Engineer: The target is a type II toxin-antitoxin system RelE/ParE family toxin from Selenomonas.

Target sequence: MDIVYKNKNVESVCVDYRVAKRRYNSKIAEKLFAALELIRNAESIKDVALYPPFHFHALKGDWNGFFAIDLGRRLGYRLIVRPKRGGNYVTAAEVFSASAVEIIVIQIEEVSNHYE

Starting nanobody, numbered sequentially along the chain: QVQLQESGGGLVQAGGSLRLSCAASRSIDSIDVTNWYRQPPGMQRELVATIFSRGLTFYADSVKGRFTISRDRARNTVYLQMNSLKPEDTGVYYCNAVEIDEDEDEVIDYWGQGTQVTVSS

Structure prediction before any mutation:
Amino acid sequence: MDIVYKNKNVESVCVDYRVAKRRYNSKIAEKLFAALELIRNAESIKDVALYPPFHFHALKGDWNGFFAIDLGRRLGYRLIVRPKRGGNYVTAAEVFSASAVEIIVIQIEEVSNHYE
Amino acid sequence: QVQLQESGGGLVQAGGSLRLSCAASRSIDSIDVTNWYRQPPGMQRELVATIFSRGLTFYADSVKGRFTISRDRARNTVYLQMNSLKPEDTGVYYCNAVEIDEDEDEVIDYWGQGTQVTVSS
């Protein structure tokens, strides 16, 4: 998939292992970069959604249209993302459908330690 | 629904090899992701290897370079080739298939019954 970033701060964490390691720790940085590598090699959001260690799911409420990827269950961190199609954000219904194969761009929103 | 049947487990000496098979009741081209998990004695089930329908593969660090996941479309079967086996590879190995549930906007999975692998020192 093509990875885009919400802003330069998110980008710096996701493209430089040393920045991620300094901001978080070596274990979180390793999981983040492993997740980004899988996402980069994925053909569409379908591969991301179906990779079991990610526990990929749609967020609810004020986070409607956002999705979470686990960065290690005991580490307490998630990667928050917004899949895109033709420059537009997509719904959970589009992600969890046959249309998933057409969703080839993913925006990284944040690396979060908030669990809900 | 997908039914999965594992085979090929058994007792093997350390350094030996086994090949596990997972036969699917549906075409493996229609199954988006197939996984092998294992459950060591007294431990939680852990992911060992993943294969996507398009051939992309992933491995747990503990098995990289020793295990290979593959598929045979003609036989409708996913394999786990296990080489250089160690006592710590002992456990019940499960085949798992994952697909999208469009009605619930979520993923669902299916499990086989498991096959025992025992590696003696």
């Amino acid at each position: 998939m093509d990875i885009v970033y919400k802003n330069k701060n998110v980008e710096s964490v996701c493209v430089d292992y040393r920045v991620a390691k300094r901001r978080y720790n070596s274990k979180i940085a390793e999981k983040l970069f492993a997740a980004l590598e899988l996402i980069r090699n994925a053909e569409s959001i379908k591969d991301v959604a179906l990779y079991p260690p990610f526990h990929f799911h749609a967020l609810k409420g004020d986070w409607n249209g956002f999705f979470a990827i686990d960065l290690g269950r005991r580490l307490g961190y998630r990667l928050i993302v917004r899949p895109k199609r033709g420059g537009n954000y997509v719904t959970a219904a589009e992600v969890f459908s046959a249309s998933a194969v057409e969703i080839i761009v993913i925006q990284i929103e944040e690396v979060s330690n908030h669990y809900e | 629904q997908v039914q999965l049947q594992e085979s090929g487990g058994g007792l093997v000496q350390a350094g030996g090899s086994l090949r596990l098979s997972c036969a699917a009741s549906r075409s493996i081209d229609s199954i988006d992701v197939t996984n092998w998990y294992r459950q060591p004695p007294g431990m939680q089930r852990e992911l060992v290897a993943t294969i996507f329908s398009r051939g992309l593969t992933f491995y747990a660090d503990s098995v990289k370079g020793r295990f290979t996941i593959s598929r045979d479309r003609a036989r409708n079967t996913v394999y786990l080739q296990m080489n250089s086996l160690k006592p710590e590879d002992t456990g019940v190995y499960y085949c798992n298939a994952v697909e999208i549930d469009e009605d619930e906007d979520e993923v669902i999975d299916y499990w086989g019954q498991g096959t025992q692998v025992t590696v003696s020192s």

Analyst: All structures and binding effects here are computed rather than measured.

Engineer: What does D105N/V107R do in the binder's CDR3?

Analyst: It is predicted to be harmless, with no gain, so the starting design stays. Asp105 rests against the target's Ala93 and Phe96, which Asn105 only grazes. Arg107 keeps valine's contact with target Leu50, perhaps through the nonpolar stem of its side chain.

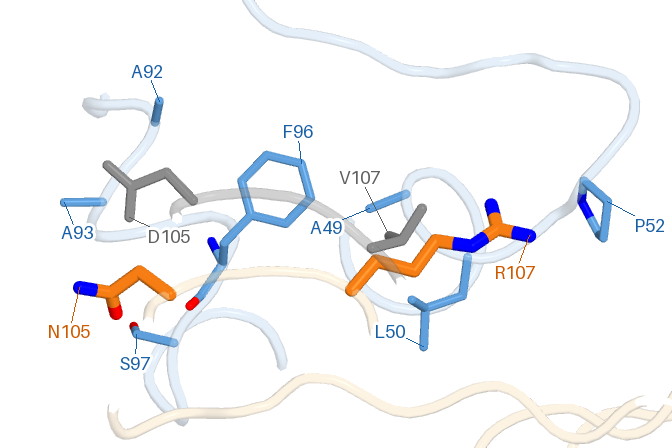
D105N/V107R near target Leu50, Ala93 and Phe96, with old side chains gray, new ones orange and target residues blue. Throughout, dashed lines are the polar contacts of just the one model drawn; some don't hold up in repeat predictions, and the text doesn't count them.

Engineer: And D105G/E106I, in the same loop?

Analyst: Predicted binding is about the same, and neither edit is kept. Gly105 gives up most of aspartate's packing, and Ile106 finds no steady partner. The binder's Glu102 and Val107 pick up target Ala98 and Phe96 respectively, while its Ile100 loses target Lys46, so gains and losses may cancel.

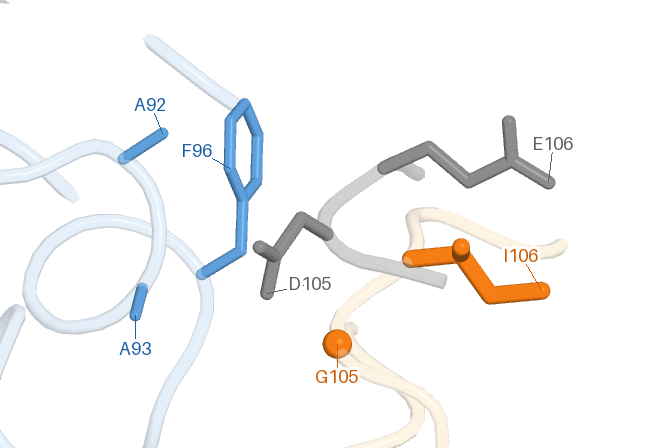
D105G/E106I beside target Ala92, Ala93 and Phe96.

Engineer: What about D32Q/F52R, across CDR1 and CDR2?

Analyst: That is predicted to be very damaging, and no reliable pose emerges. Glutamine removes the charge that lets Asp32 form a salt bridge with target Lys46. Arginine puts a charge where the Phe52 ring lies against target Asp47 and Tyr51. Either could be responsible.

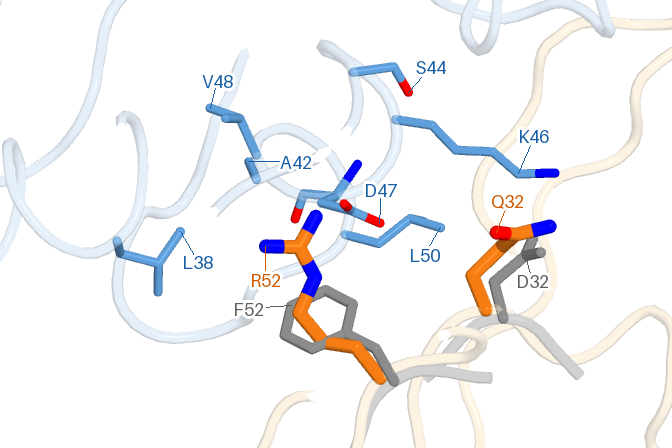
D32Q/F52R laid onto the earlier design's pose, near target Lys46, Asp47 and Leu50.

Engineer: How does T50N/E99R fare?

Analyst: The modelled interaction gets much weaker. The binder's Thr50 sits against target Tyr51, and its Glu99 just brushes target Leu50. A more polar residue at 50 or the charge reversal in CDR3 might disturb the fit, but the variant's placement is too uncertain to tell.

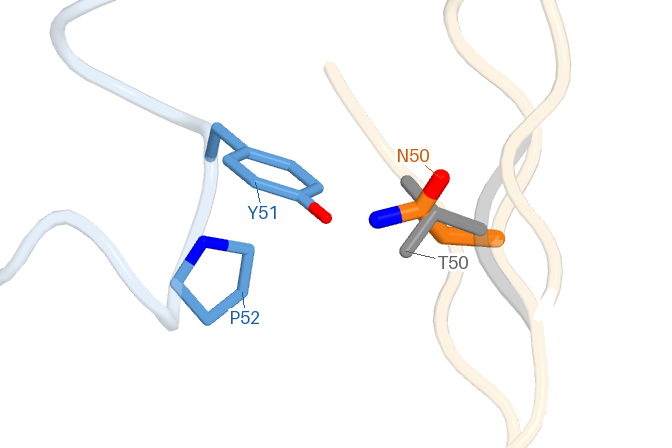
T50N on the earlier design's pose, beside target Tyr51 and Pro52.

Engineer: Suppose CDR3 takes V98L/I100L.

Analyst: Predicted binding is far weaker, with no dependable pose. Both original residues cover target Leu50, and Ile100 also meets target Lys46 and Phe96. Leucine is still hydrophobic but branches farther from the backbone, so shape probably matters at one or both positions.

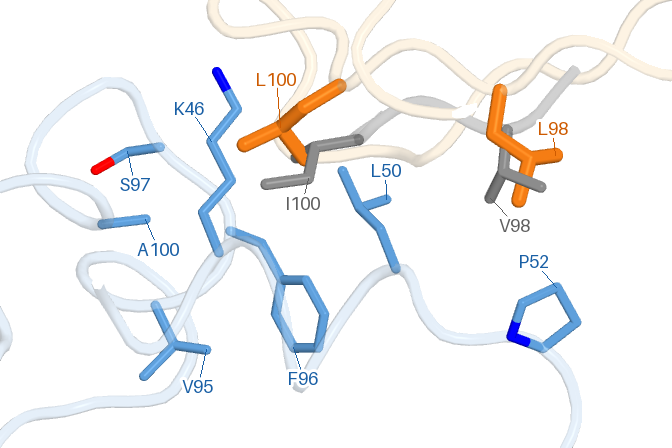
V98L/I100L among target Lys46, Leu50, Pro52 and Phe96.

Engineer: What happens with R54H in CDR2?

Analyst: It is predicted to be helpful, and this becomes the best design so far. Arg54 forms a salt bridge with Glu43 in a target loop. His54 instead lies against both Glu43 and the target's helical Asp47 and hydrogen-bonds to each. The shorter side chain may sit more comfortably by this acidic patch.

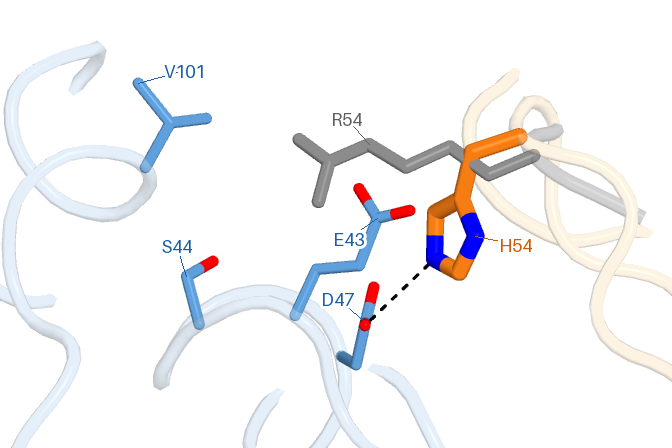
R54H with target Glu43, Ser44 and Asp47.

Engineer: From there, what does N35Y/H54K do?

Analyst: The pair is predicted to be very harmful, leaving no trustworthy pose. Tyrosine may crowd the spot where CDR1's Asn35 meets target Pro52, while lysine replaces the ring that hydrogen-bonds to target Glu43 and Asp47. This step cannot separate the two.

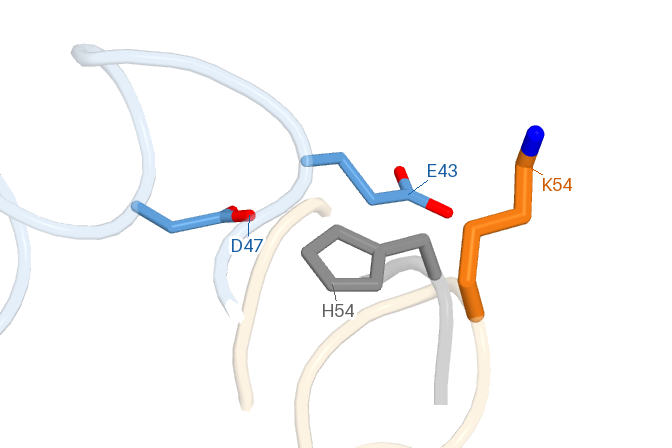
H54K near target Glu43 and Asp47.

Engineer: And F52Y/H54F?

Analyst: Predicted binding is much weaker, and the new contacts are uncertain. Tyr52 adds a hydroxyl to a ring packed against the target, where it may lack room or a partner. Phe54 offers the acidic patch a ring with no hydrogen-bonding groups. Either might cause the loss.

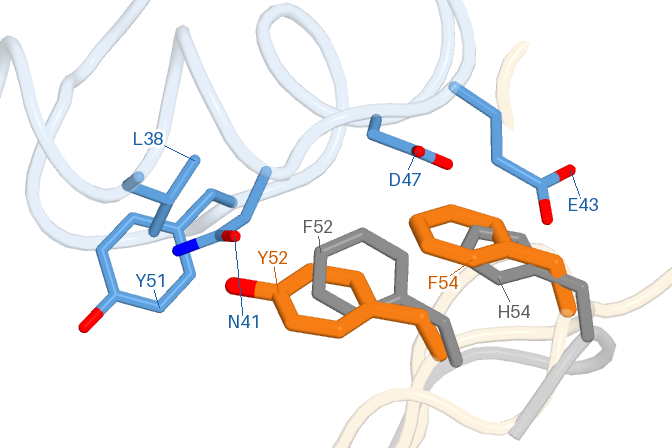
F52Y/H54F laid onto the earlier design's pose, near target Leu38, Glu43, Asp47 and Tyr51.

Engineer: What about T50Y alone?

Analyst: The modelled interaction gets weaker. Tyr50 keeps target Tyr51 and also reaches Pro52, but its CDR2 neighbours change partners. Phe52 trades target Tyr51 for Leu38, and His54 loses its hydrogen bond to target Glu43 and its packing against Asp47. The larger ring seems to unsettle the surrounding fit.

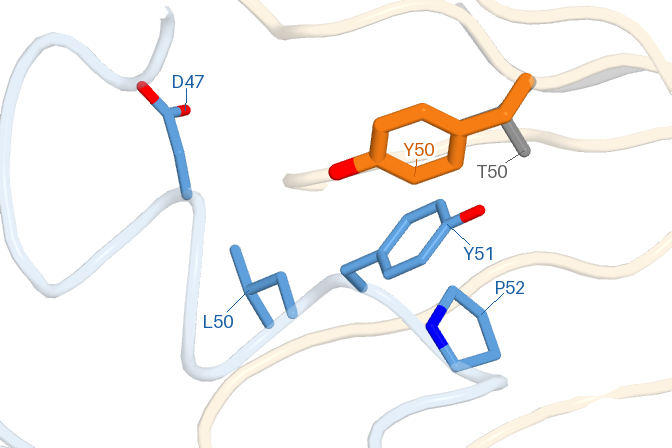
T50Y beside target Asp47, Tyr51 and Pro52.

Engineer: How does N35P/I100V compare?

Analyst: It is predicted to be harmful. Pro35 still meets target Pro52, while the shorter Val100 holds target Leu50 and Phe96 but loses Lys46. Reduced packing could explain it, as could proline's constraint on the binder's backbone.

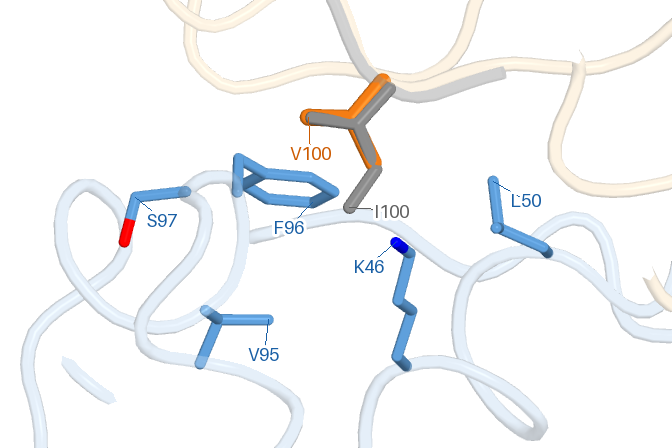
I100V near target Lys46, Leu50 and Phe96.

Engineer: What comes of D32E/I100L?

Analyst: Predicted binding is weaker, though the contacts don't explain why. Glu32 preserves the salt bridge to target Lys46 and the packing against Leu50. Leu100 keeps all of isoleucine's partners and adds target Ser97.

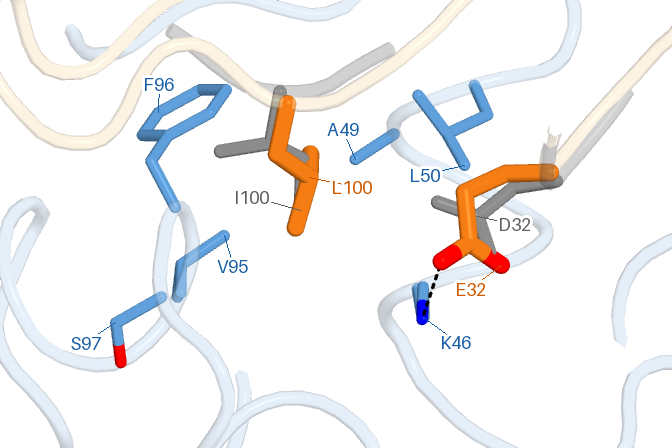
D32E/I100L with target Lys46, Leu50, Phe96 and Ser97.

Engineer: And S53R in CDR2?

Analyst: It is predicted to be tolerated, but brings no advantage and isn't kept. Ser53 has no steady partner. Arg53 comes near the like charge of target Lys46, and the binder's His54 loses its hydrogen bond to target Glu43, which suggests that bond is dispensable.

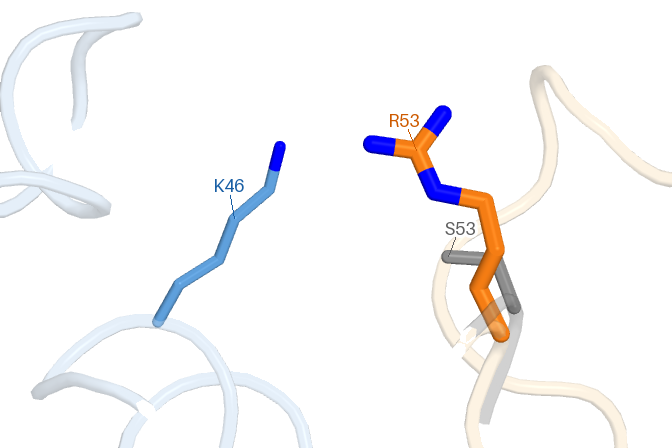
S53R beside target Lys46.

Engineer: What does D32V do by itself?

Analyst: The modelled interaction gets far weaker, and no credible pose remains. Asp32 lies against target Lys46 and Leu50 and pairs with the lysine's charge. Valine cannot form that salt bridge, so this single edit suggests the aspartate is an important anchor.

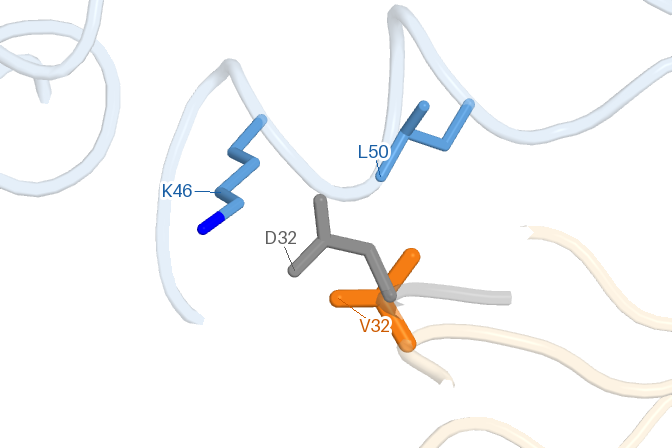
D32V near target Lys46 and Leu50.

Engineer: How about N35D/V98I?

Analyst: It is predicted to be highly damaging, with no clear placement on the target. Asp35 brings a negative charge to a position facing the target's nonpolar Pro52, which could be costly. Ile98 enlarges the side chain facing target Leu50. This step alone can't assign the blame.

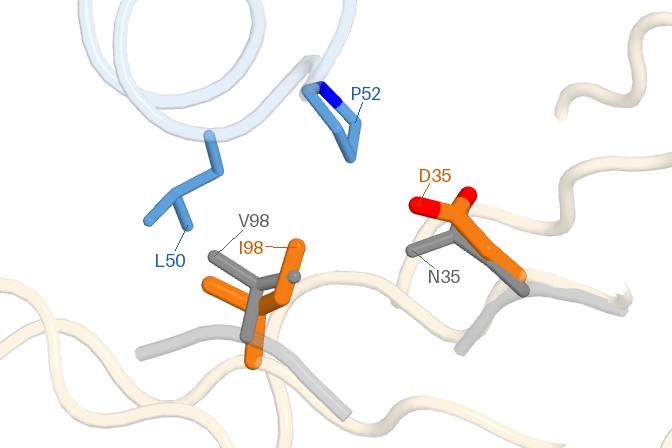
N35D/V98I on the earlier design's pose, beside target Leu50 and Pro52.

Engineer: What happens with I100L/D105G?

Analyst: Predicted binding is stronger, so both edits join His54 in the best design so far. Leu100 adds target Ser97, while Gly105 only skims target Phe96. The binder's Glu102 gains a salt bridge to target Lys46 and contact with Ala98, and its Val107 reaches Phe96. Glycine may let CDR3 settle more closely. Leucine can evidently fit at 100, which casts suspicion on its earlier companions, V98L and D32E.

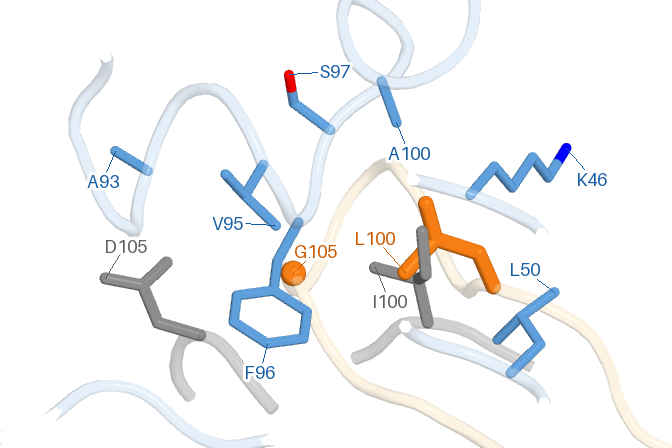
I100L/D105G among target Lys46, Leu50, Phe96 and Ser97.

Engineer: And F58A/E102T on top of that?

Analyst: The pair is predicted to be advantageous and is carried forward. In CDR2, Phe58 touches target Leu38, whereas the small Ala58 meets target Tyr51. Thr102 stays against target Ser97 and Ala98 but gives up the salt bridge, and framework Leu47 loses target Tyr51. Smaller side chains may seat the binder better, but the contacts don't clearly account for the gain.

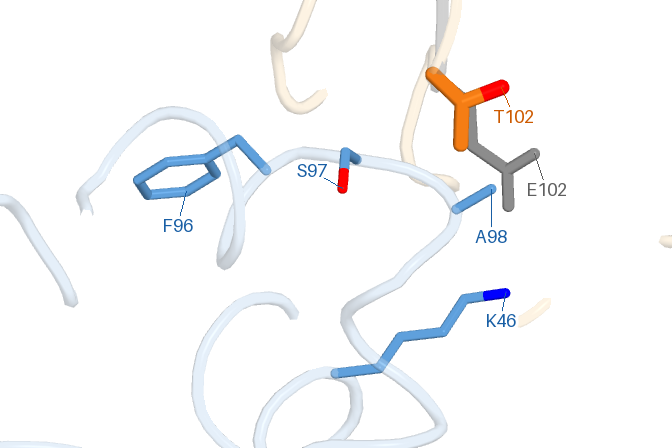
E102T near target Lys46, Ser97 and Ala98.

Engineer: What about L100H/G105L?

Analyst: Predicted binding is much weaker. His100 keeps target Leu50 and Phe96, adds Lys46 and hydrogen-bonds to the Phe96 backbone, while Leu105 meets target Ser97. However, the binder's Val98 loses Leu50. A polar ring on this hydrophobic patch, or the loss of glycine's flexibility, may outweigh the new bond.

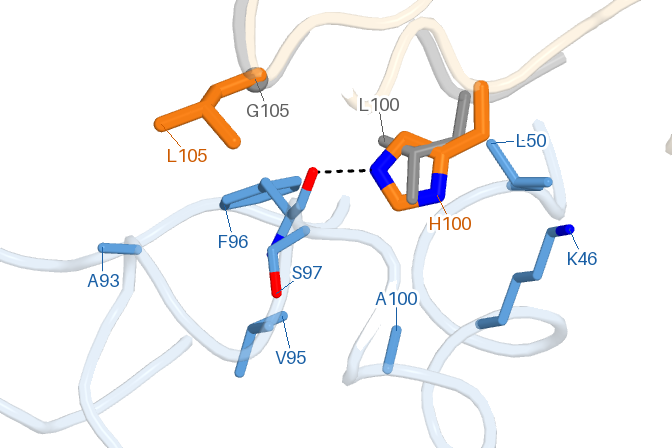
L100H/G105L with target Lys46, Leu50, Phe96 and Ser97.

Engineer: How does F52V fare?

Analyst: It is predicted to be very harmful. Phe52 spans the target's Leu38, Asp47 and Tyr51, whereas Val52 scarcely reaches Asp47. Both are hydrophobic, so the ring's size and flat shape are probably what this surface needs.

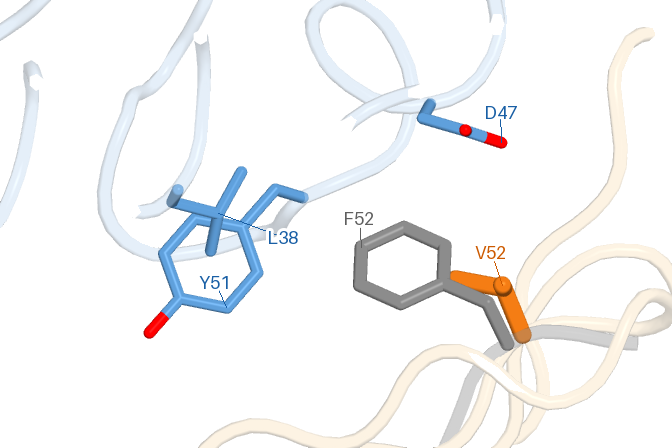
F52V beside target Leu38, Asp47 and Tyr51.

Engineer: And H54G/V98I?

Analyst: The modelled interaction gets stronger, and both edits are kept. Gly54 gives up histidine's contacts with target Asp47 and only grazes Glu43. Ile98 holds target Leu50 and extends to Pro52, while the binder's Leu100 exchanges Leu50 for target Lys46. Fuller packing at 98 or less bulk at 54 could each contribute. The result also points to Asp35 as the likelier problem in N35D/V98I.

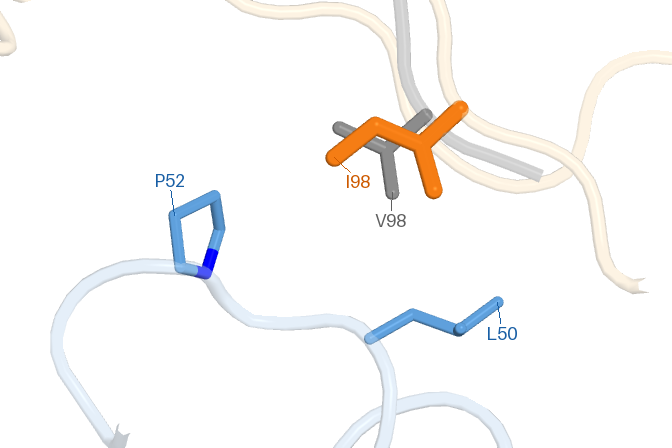
V98I with target Leu50 and Pro52.

Engineer: Which design is best overall?

Analyst: That one, with far stronger predicted binding than the start and a confidently modelled interface. It carries R54G/F58A/V98I/I100L/E102T/D105G.

Final sequence: QVQLQESGGGLVQAGGSLRLSCAASRSIDSIDVTNWYRQPPGMQRELVATIFSGGLTAYADSVKGRFTISRDRARNTVYLQMNSLKPEDTGVYYCNAIELDTDEGEVIDYWGQGTQVTVSS

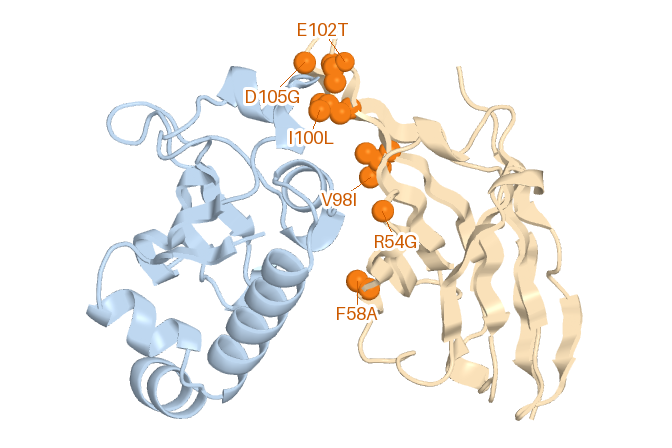
The whole final complex, with the target pale blue, the binder pale orange and side chains that differ from the start as orange spheres.

Engineer: So what does this target want from a binder?

Analyst: The predictions favor closely fitted nonpolar packing beside a salt bridge. The binder's Asp32 pairs with target Lys46, and its Phe52 covers target Leu38, Asp47 and Tyr51. Aliphatic side chains at binder positions 33, 98, 100 and 107 cover the target's Leu50, Pro52 and Phe96. Compact, neutral residues, the binder's Asn35 and Thr50, suit target Pro52 and Tyr51. Small residues are also favored at binder positions 54, 58, 102 and 105, although each of those final choices comes from a paired edit.

The predictions argue against removing the binder's aspartate at 32, shrinking its ring at 52 or adding a large ring at 50. Less directly, they discourage charge or bulk at 35 and a polar ring at 100. An added contact or hydrogen bond seems to offer little when the packing around it suffers.